# Fitting an antibody to the helices of bacteriohemerythrin

How does an antibody grip a helical surface crowded with carboxylates? This site on bacteriohemerythrin mixes aspartates and glutamates with tyrosines, arginines and a histidine. A binder must replace the water around the charged groups it covers while fitting against the rings between them.

Target sequence: MFEWKDEYSRNIKEIDDQHKNLLKIGSKLHEILKLKKHEDNYDEIMEILHELRDYTRYHFDCEEKLLEEHGYEDIYLHKFQHKFFLKKLENLELEDVDENQISVIMGLLVFVSDWIVEHILKTDGEYVEYLNSKGVY

Starting antibody Fv: VH: QVQLKQSGPGLVQPSQSLSITCTVSGFPFTKILIHWVRQSPGKGLEWLGVIFPRGSTKYNTPFTSRLSINKDNSKSQVFFKMNSLQSNDTAIYYCARRTLGQGRYFDYWGQGTLVTVSA VL: DILLTQSPVILSVSPGERVSFSCRASQSVLQKLHWYQQRTNGSPRLLIKYVNALVDGIPSRFSGSGSGTDFTLSINSVESEDIADYYCQQGDQYPLTFGAGTKLELK

Predicted complex (target, then binder):
């Protein structure tokens, strides 16, 4: 879970590096479940969750700017998907982490893992051929 | 309007303790981290430590034995205390804000407290 | 600890010129590289986060680029208000670290 695989590469270095960082952030939550599940991890969980949200917004802004600069037609779909995911992350931050950290961590791991892999493999893959045809690598 | 206001003495005798209070306004105090950074001619900008919303701390290794950071949520204040000051601790000391969920960068800084350790 | 090396120590330019500041990290910081401006007698001011994301209220003449270990801050047309010290900072690992700074001055 949250391991970088060569099949995730989208042949654009900046985007690949950002996807690797998203996976790295997600793996920190997994480490809490494996190593610290019987401790009060509120400060650590909140730091990881907020780091994920802040980096995700940065990553989405980079993707949208790159697609806009090269005239990508389906950019509106990408922007919608980006706004939807950021809103879901925000709502998860509002949940009460204190009372059931293990359940919150598991829900976050599943949601984030599923979304990152789907975004990398399906949605971001759709624009790669277009950007590579414009000389963007 | 987010503000970080620092208060505390500027002149400290050798081997004494430094205490600085950082008062935060304009943002929910329970959703911020306060970092401490000092700036000196010899070492430039140097990160000292951080206090998290629930009171957890991390300190830069050279300071772990003499640095203590605490907070009072009811007053929106963070307290920086460093013991056993020497002349090479002369610097401008800053508190700096990071919010939960943001990366480790500082969007708001206190005005700084010049601390001079007399001979 | 991650060492950030800034170069040059001083940049001397005329108003309207393009200028670039270099920051090199001792290891990859996964794009967690941030830039600050500090004017004389002022506190550091965040300019750019995550290599190239301009902070709200910062003039568009500022830009950032780079990846891995090599990063650049640029001002495409220097104005007199830009005279300051500029610092890079990595946010990847504790302890957080800063470069030694580059001073921007007028010729």
């Amino acid at each position: 879970m949250f391991e970088w695989k060569d099949e995730y590469s989208r042949n654009i270095k900046e985007i690949d590096d950002q996807h690797k960082n998203l996976l790295k952030i997600g793996s920190k939550l997994h480490e809490i479940l494996k190593l610290k599940k019987h401790e009060d991890n509120y400060d650590e969980i909140m730091e990881i969750l907020h780091e994920l949200r802040d980096y995700t917004r940065y990553h989405f802004d980079c993707e949208e700017k790159l697609l806009e600069e090269h005239g990508y037609e389906d950019i509106y779909l990408h922007k919608f998907q980006h706004k939807f995911f950021l809103k879901k992350l925000e709502n998860l931050e509002l949940e009460d982490v204190d009372e059931n950290q293990i359940s919150v961590i598991m829900g976050l791991l599943v949601f984030v893992s599923d979304w990152i892999v789907e975004h990398i493999l399906k949605t971001d893959g759709e624009y790669v051929e277009y950007l590579n045809s414009k000389g963007v690598y | 309007q987010v503000q970080l206001k620092q208060s505390g003495p500027g002149l400290v005798q050798p081997s004494q303790s430094l205490s600085i209070t950082c008062t935060v306004s304009g943002f929910p105090f329970t959703k911020i981290l306060i970092h401490w950074v000092r700036q000196s001619p010899g070492k430039g900008l140097e990160w000292l430590g951080v206090i998290f919303p629930r009171g957890s701390t991390k300190y830069n290794t050279p300071f772990t034995s003499r640095l203590s950071i605490n907070k009072d949520n009811s007053k929106s204040q963070v307290f920086f205390k460093m013991n056993s000051l020497q002349s090479n601790d002369t610097a401008i000391y800053y508190c700096a804000r990071r919010t939960l969920g943001q990366g480790r960068y500082f969007d708001y800084w206190g005005q700084g407290t010049l601390v001079t350790v007399s001979a | 600890d991650i060492l950030l090396t800034q170069s040059p120590v001083i940049l001397s330019v005329s108003p309207g010129e393009r200028v670039s500041f270099s920051c090199r990290a001792s290891q990859s910081v996964l794009q967690k590289l941030h830039w600050y401006q500090q004017r004389t007698n002022g506190s550091p001011r965040l300019l750019i986060k995550y290599v190239n994301a301009l902070v709200d209220g910062i003039p568009s003449r500022f830009s950032g680029s780079g990846s891995g270990t090599d990063f650049t801050l640029s001002i495409n047309s220097v104005e007199s208000e830009d005279i300051a010290d500029y610092y890079c900072q990595q946010g990847d690992q504790y302890p957080l670290t800063f470069g030694a700074g580059t001073k921007l001055e007028l010729k």

Binder residues are marked VH or VL, and unmarked residues belong to the target. Numbering runs sequentially along each chain. All structures and outcomes are computed rather than measured, with each effect judged by comparing the scores of predicted interfaces. Each design is built on the best so far, called the reference.

## CDR-H3 and its neighbours

VH Arg104 forms a salt bridge with Glu47 but lies near the like-charged Lys28, VL Asp92 pairs with Lys24, and VH Gly55 grazes Asp43. What follows from VH Gly55Ser, VH Arg104Ser and VL Asp92Asn?

The design is expected to be a stronger binder and becomes the reference. Both salt bridges vanish and the pose shifts: VH Leu100 moves from His50 to Tyr42, the VH Gln102 backbone bonds to His50, and VL Leu30 meets Tyr55. Relief of repulsion near Lys28 may contribute, although no substitution is isolated.

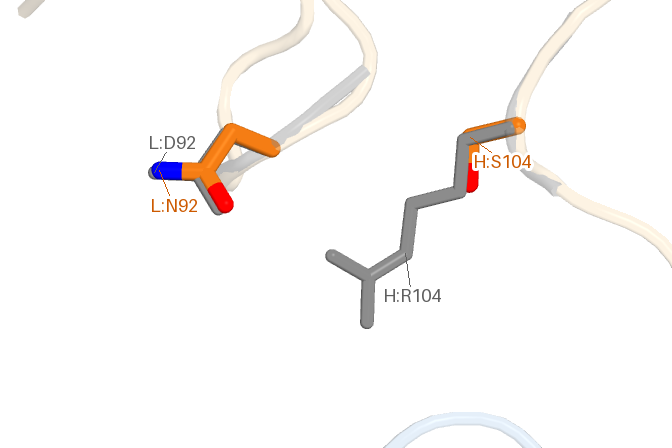
VH Arg104Ser and VL Asp92Asn, with the old binder laid onto the new pose, old side chains gray and new ones orange; target residues, blue elsewhere, are too distant to draw. Only one of the repeated predictions is pictured each time, with dashes for its possible hydrogen bonds; the text follows the consensus of the predictions, so the two can differ.

VH Pro53 only brushes Tyr42 and Asp43, while VH Gln102 reaches His50 through its backbone. How do VH Pro53Ala and VH Gln102Gly fare?

They are predicted to stabilize the complex and are carried forward. The VH Ala53 backbone bonds to Asp43, and that of VH Gly102 to His50 and Arg53. Contacts also form around the target's Asp96 loop: VH Lys31 pairs with Asp96 and bonds to the Leu94 backbone, while VH Arg54 bonds to the Val97 backbone. Both substitutions allow more backbone freedom, which plausibly helps the binder settle against the helix.

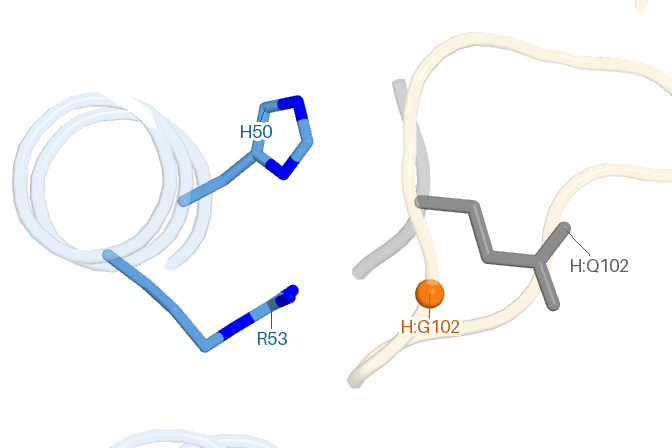
VH Gln102Gly beside His50 and Arg53.

## CDR-L1 and the heavy-chain loops

The VH Gly101 backbone bonds to Arg53 and Glu93, VL Leu30 rests against Tyr55 and Tyr58, and VH Ser55 skims Asp43. What do VH Ser55Gly, VH Gly101Tyr and VL Leu30Ile do?

The result is far inferior by the score. VH Tyr101 lies against His50 and Glu93 without the backbone bonds, VL Ile30 moves to Asn21 and Lys24 in a shifted pose, and the Asp96 loop contacts disappear. The added ring may obstruct the backbone's close approach.

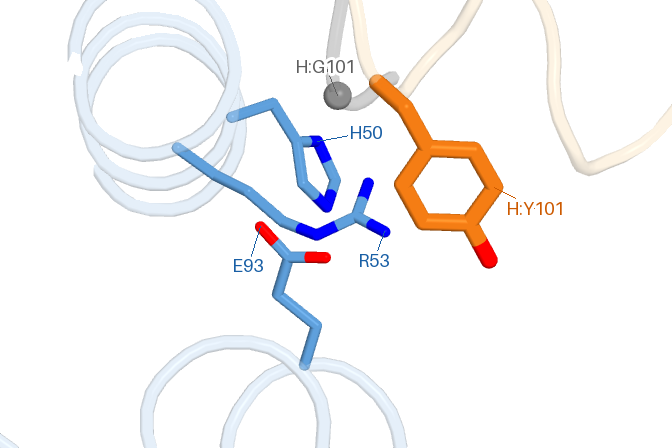
VH Gly101Tyr near His50, Arg53 and Glu93, with the old binder laid onto the new pose.

Suppose VL Leu30Ile, beside Tyr55 and Tyr58, comes with VL Asn92Ser, at a position lacking a steady partner. What then?

A weaker binder is expected. VL Ile30 keeps both tyrosines and VL Ser92 stays unengaged, yet the Asp96 loop contacts are lost. The local contacts do not explain why.

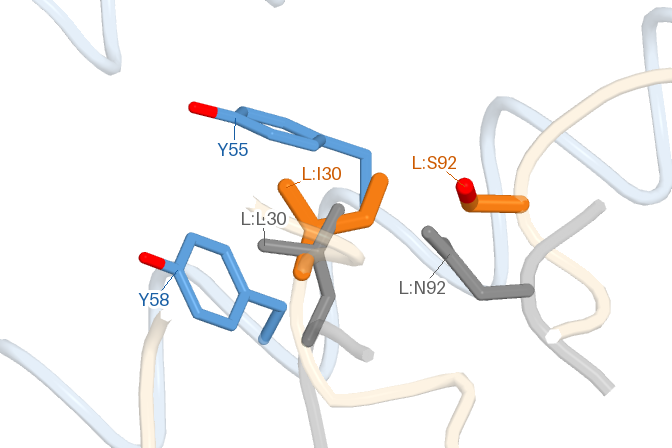
VL Leu30Ile and VL Asn92Ser, with Tyr55 and Tyr58.

What if VL Asn92Ser instead accompanies VH Gly101Tyr, replacing the glycine bonded to Arg53 and Glu93?

This pair is predicted to destabilize the complex. The tyrosine leans on Glu93, but the backbone bonds and Asp96 loop contacts go. Ring packing seems a poor exchange for those hydrogen bonds.

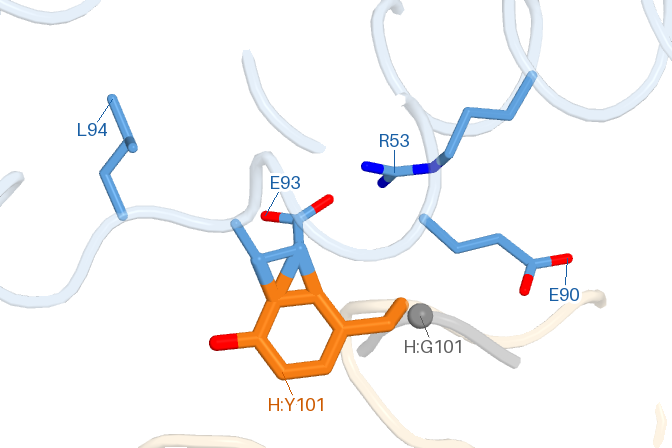
VH Gly101Tyr among Arg53, Glu90, Glu93 and Leu94.

VL Leu30 and VL Gln31 both lie against Tyr58. How does the interface respond to VL Leu30Ile with VL Gln31Thr?

By the score, it is inferior. VL Ile30 retains its tyrosine contacts, but VL Thr31 hardly reaches Tyr58, and VL Lys32 loses a salt bridge to Asp54. Adjacent side chains that branch near the backbone may fit this loop poorly.

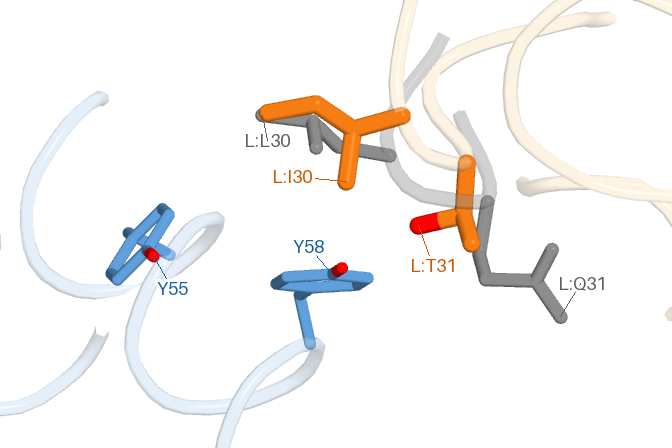
VL Leu30Ile and VL Gln31Thr beside Tyr55 and Tyr58.

VH Phe52 covers Asp43 and Glu47, VL Leu30 meets the tyrosines, and VL Val55 has no lasting target contact. What comes of VH Phe52Tyr, VL Leu30Ile and VL Val55Met?

The design is expected to be a much weaker binder. VH Tyr52 adds a hydrogen bond to Glu47, but the pose shifts, taking VL Ile30 to Asn21 and Lys24 and bringing VL Lys32 near Lys28. VL Met55 finds no partner, and VH Lys31 releases Leu94 and Asp96. The rearrangement probably outweighs the new bond.

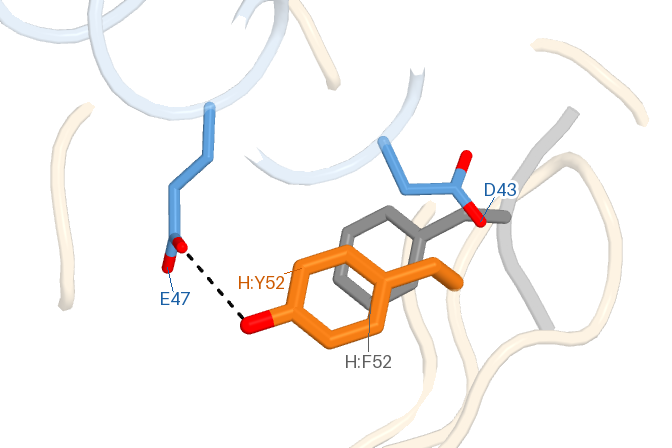
VH Phe52Tyr beside Asp43 and Glu47.

What happens with just VH Gly101Tyr, at Arg53 and Glu93, and VL Leu30Ile, at Tyr55 and Tyr58?

A large destabilization is predicted. The pose shifts, VH Tyr101 trades backbone bonds for packing against His50, Arg53 and Glu93, and VL Ile30 ends up at Asn21. This pair thus suffices for a large loss even with VH Ser55 intact, perhaps because it disturbs both chains' footing.

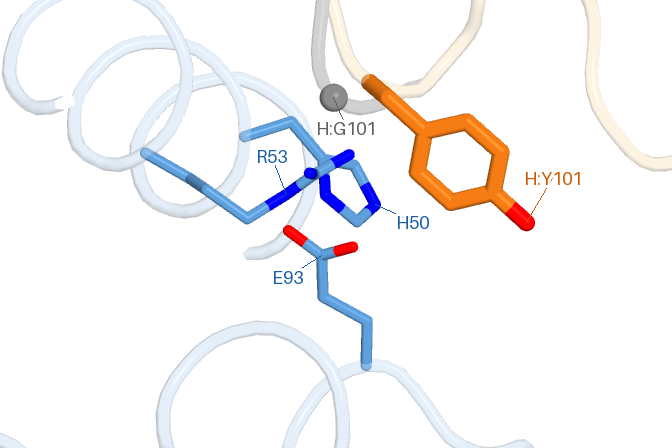
VH Gly101Tyr with His50, Arg53 and Glu93, the old binder overlaid on the new pose.

## Around Asp43, Glu47 and Asp54

VH Thr99 makes no steady target contact, whereas VH Phe52 sits over Asp43 and Glu47. What is the effect of VH Phe52Tyr with VH Thr99Gly?

The score places this design far below the reference. VH Tyr52 keeps the same partners and VH Gly99 has none, but the Asp96 loop contacts vanish. Threonine might support the shape of CDR-H3, though the contacts cannot establish this.

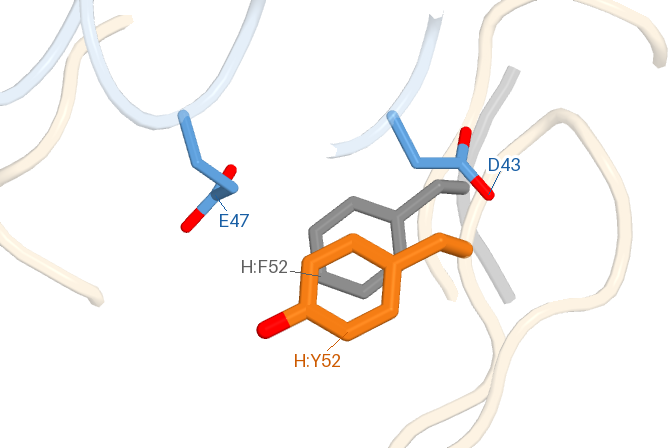
VH Phe52Tyr against Asp43 and Glu47.

In the reference, VH Ser104 hydrogen-bonds to His50. What does VH Ser104Arg bring, together with VL Leu30Ile at the tyrosine pair?

A much weaker binder is predicted. Arginine regains its Glu47 salt bridge and VL Ile30 stays on the tyrosines, but the pose shifts and the Asp96 loop contacts break. Accommodating the long side chain may cost more than its charge returns.

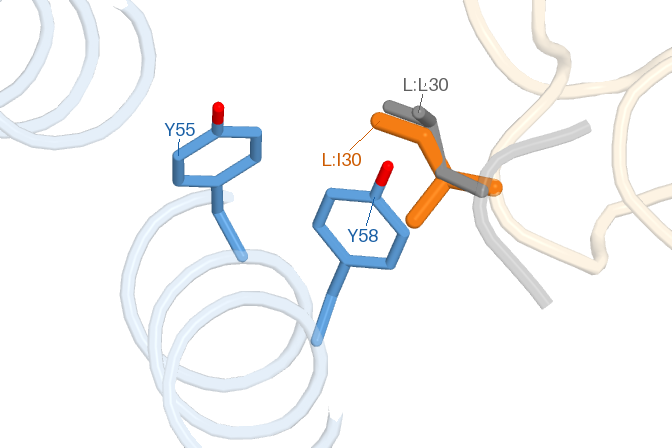
VL Leu30Ile beside Tyr55 and Tyr58.

VL Lys32 pairs with Asp54, VH Phe52 touches Asp43 and Glu47, and VL Asn92 is free. Where do VH Phe52Tyr, VL Lys32Asn and VL Asn92Ser lead?

Predicted stability is about unchanged, and the reference stays. In a different pose, VH Tyr52 bonds to Glu47, VL Asn32 bonds to Asn21, and VL Ser92 grazes Lys28. These contacts may offset the lost salt bridge.

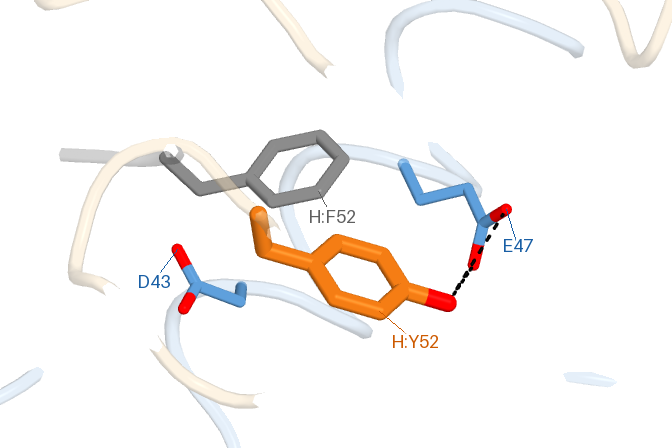
VH Phe52Tyr with Asp43 and Glu47.

VH Ser56 hydrogen-bonds to Asp43, while VL Tyr50 bonds to Asp54 and lies against it and Arg57. What results when VH Ser56Ala and VL Tyr50Phe remove their hydroxyls?

The design is inferior by the score. VH Ala56 keeps its backbone bond and packing at Asp43, but both side-chain bonds are gone, and VL Phe50 scarcely meets Asp54. Hydroxyls are good donors to carboxylates, so either loss could be responsible.

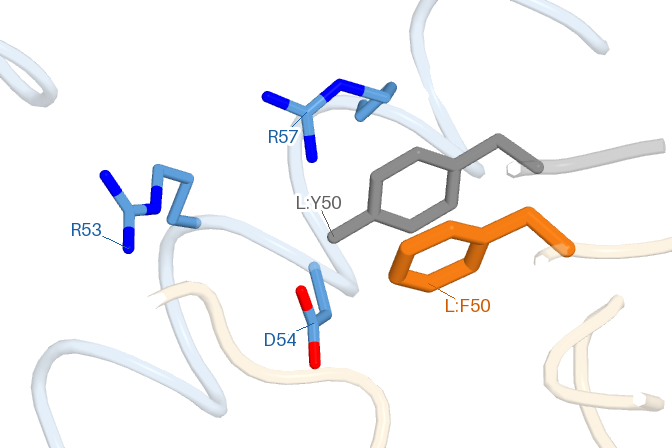
VL Tyr50Phe near Arg53, Asp54 and Arg57.

## The base and tip of CDR-H3

VH Arg98 pairs with Glu47 and rests on His50, while the VH Gly101 backbone holds Arg53 and Glu93. How do VH Arg98Pro and VH Gly101Thr compare?

They are predicted to destabilize the complex greatly. VH Pro98 has no steady partner, the VH Thr101 backbone bonds to His50 instead, and VH Leu100 leaves Tyr42. Lost charge pairing and a more constrained loop are both plausible causes.

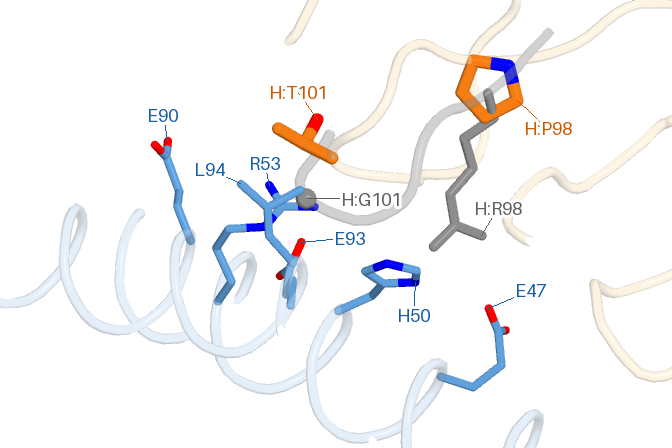
VH Arg98Pro and VH Gly101Thr, with target residues including Glu47, His50, Arg53 and Glu93.

Consider VH Arg98Gln, at the same contact with Glu47 and His50, plus VH Ser55Gly at the edge of Asp43. What is expected?

The prediction is a far weaker binder. VH Gly55 gains a backbone bond to Asp43, but VH Gln98 engages nothing steadily and the Asp96 loop contacts go. Glutamine probably lacks the reach and charge that Glu47 favors.

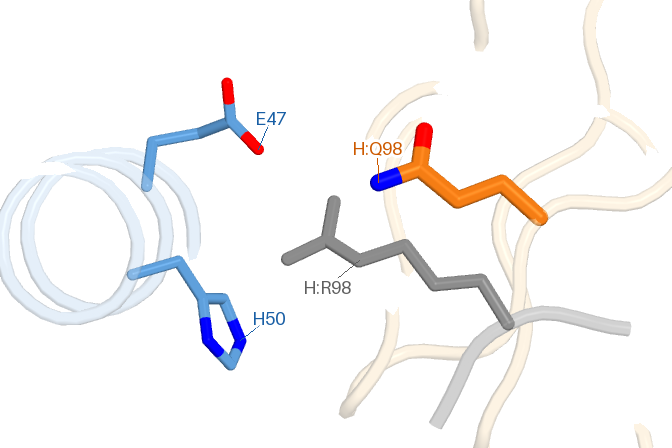
VH Arg98Gln near Glu47 and His50.

VH Phe52 meets Asp43 and Glu47, VH Gly101 meets Arg53 and Glu93, and VH Ser104 meets His50. What if VH Phe52Tyr, VH Gly101Tyr and VH Ser104Arg enlarge them all?

This combination is far inferior by the score. The antibody docks differently, with VH Tyr52 on Asp96, Asp98 and Glu99, VH Tyr101 on Met46 and Glu93, and VH Arg104 paired with Asp40 and Asp98. The added bulk may not fit the reference pose.

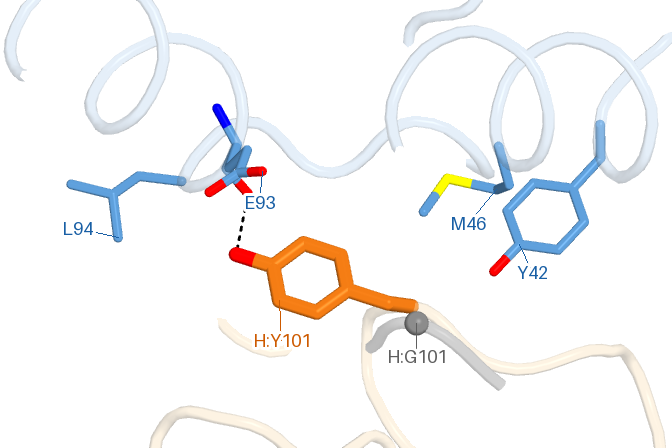
VH Gly101Tyr among Tyr42, Met46, Glu93 and Leu94, with the old binder laid onto the new pose.

VH Leu100 nestles against Tyr42 and Met46, while VH Phe52 and VH Arg98 share Glu47. What follows from VH Phe52Tyr, VH Arg98Gln and VH Leu100Ile?

The complex is predicted to be less stable. In a shifted pose, VH Tyr52 bonds to Glu47, VH Gln98 only brushes it, and VH Ile100 loses the hydrophobic patch. New bonds from VH Gly103 and VH Tyr105 to Asp54 may cushion these losses.

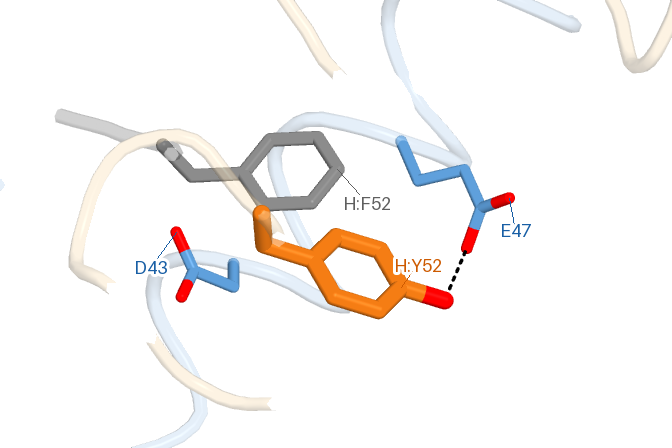
VH Phe52Tyr next to Asp43 and Glu47.

## The interface as a whole

The best design is the second, far superior to the start by the score, with a moderately confident predicted interface. It carries VH Pro53Ala, VH Gly55Ser, VH Gln102Gly, VH Arg104Ser and VL Asp92Asn.

Its sequence: VH: QVQLKQSGPGLVQPSQSLSITCTVSGFPFTKILIHWVRQSPGKGLEWLGVIFARSSTKYNTPFTSRLSINKDNSKSQVFFKMNSLQSNDTAIYYCARRTLGGGSYFDYWGQGTLVTVSA VL: DILLTQSPVILSVSPGERVSFSCRASQSVLQKLHWYQQRTNGSPRLLIKYVNALVDGIPSRFSGSGSGTDFTLSINSVESEDIADYYCQQGNQYPLTFGAGTKLELK

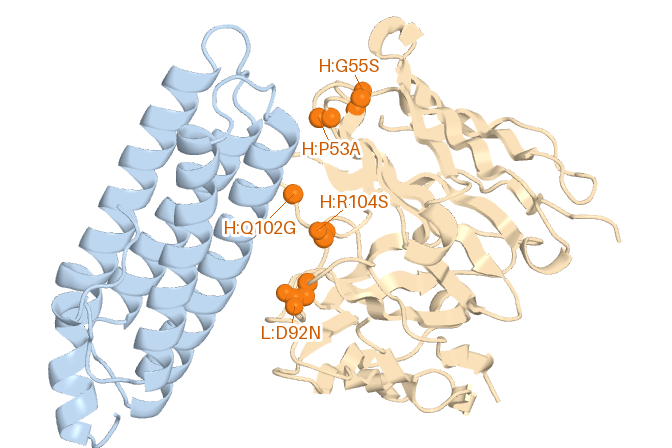
The final complex, with the target pale blue, the binder pale orange and side chains that differ from the start as orange spheres.

The predictions favor well-placed positive charges: VH Arg98 at Glu47, VH Lys31 at Asp96, VH Arg54 at Asp40 and, in this pose, VL Lys32 at Asp54. They favor hydroxyls at VH Ser56 and VL Tyr50 for Asp43 and Asp54, an aromatic ring at VH position 52, and leucines at VH position 100 and VL position 30 against the target's tyrosines. In CDR-H3 they prefer the small VH Gly101, VH Gly102 and VH Ser104, which hydrogen-bond around His50 and Arg53.

They disfavor bulk at VH positions 101 and 104, removal of VH Arg98, and isoleucine at VL position 30, although each was tested only alongside other substitutions. Above all, they favor keeping the pose that reaches both the central helix and the Asp96 loop over adding a bond that sacrifices it.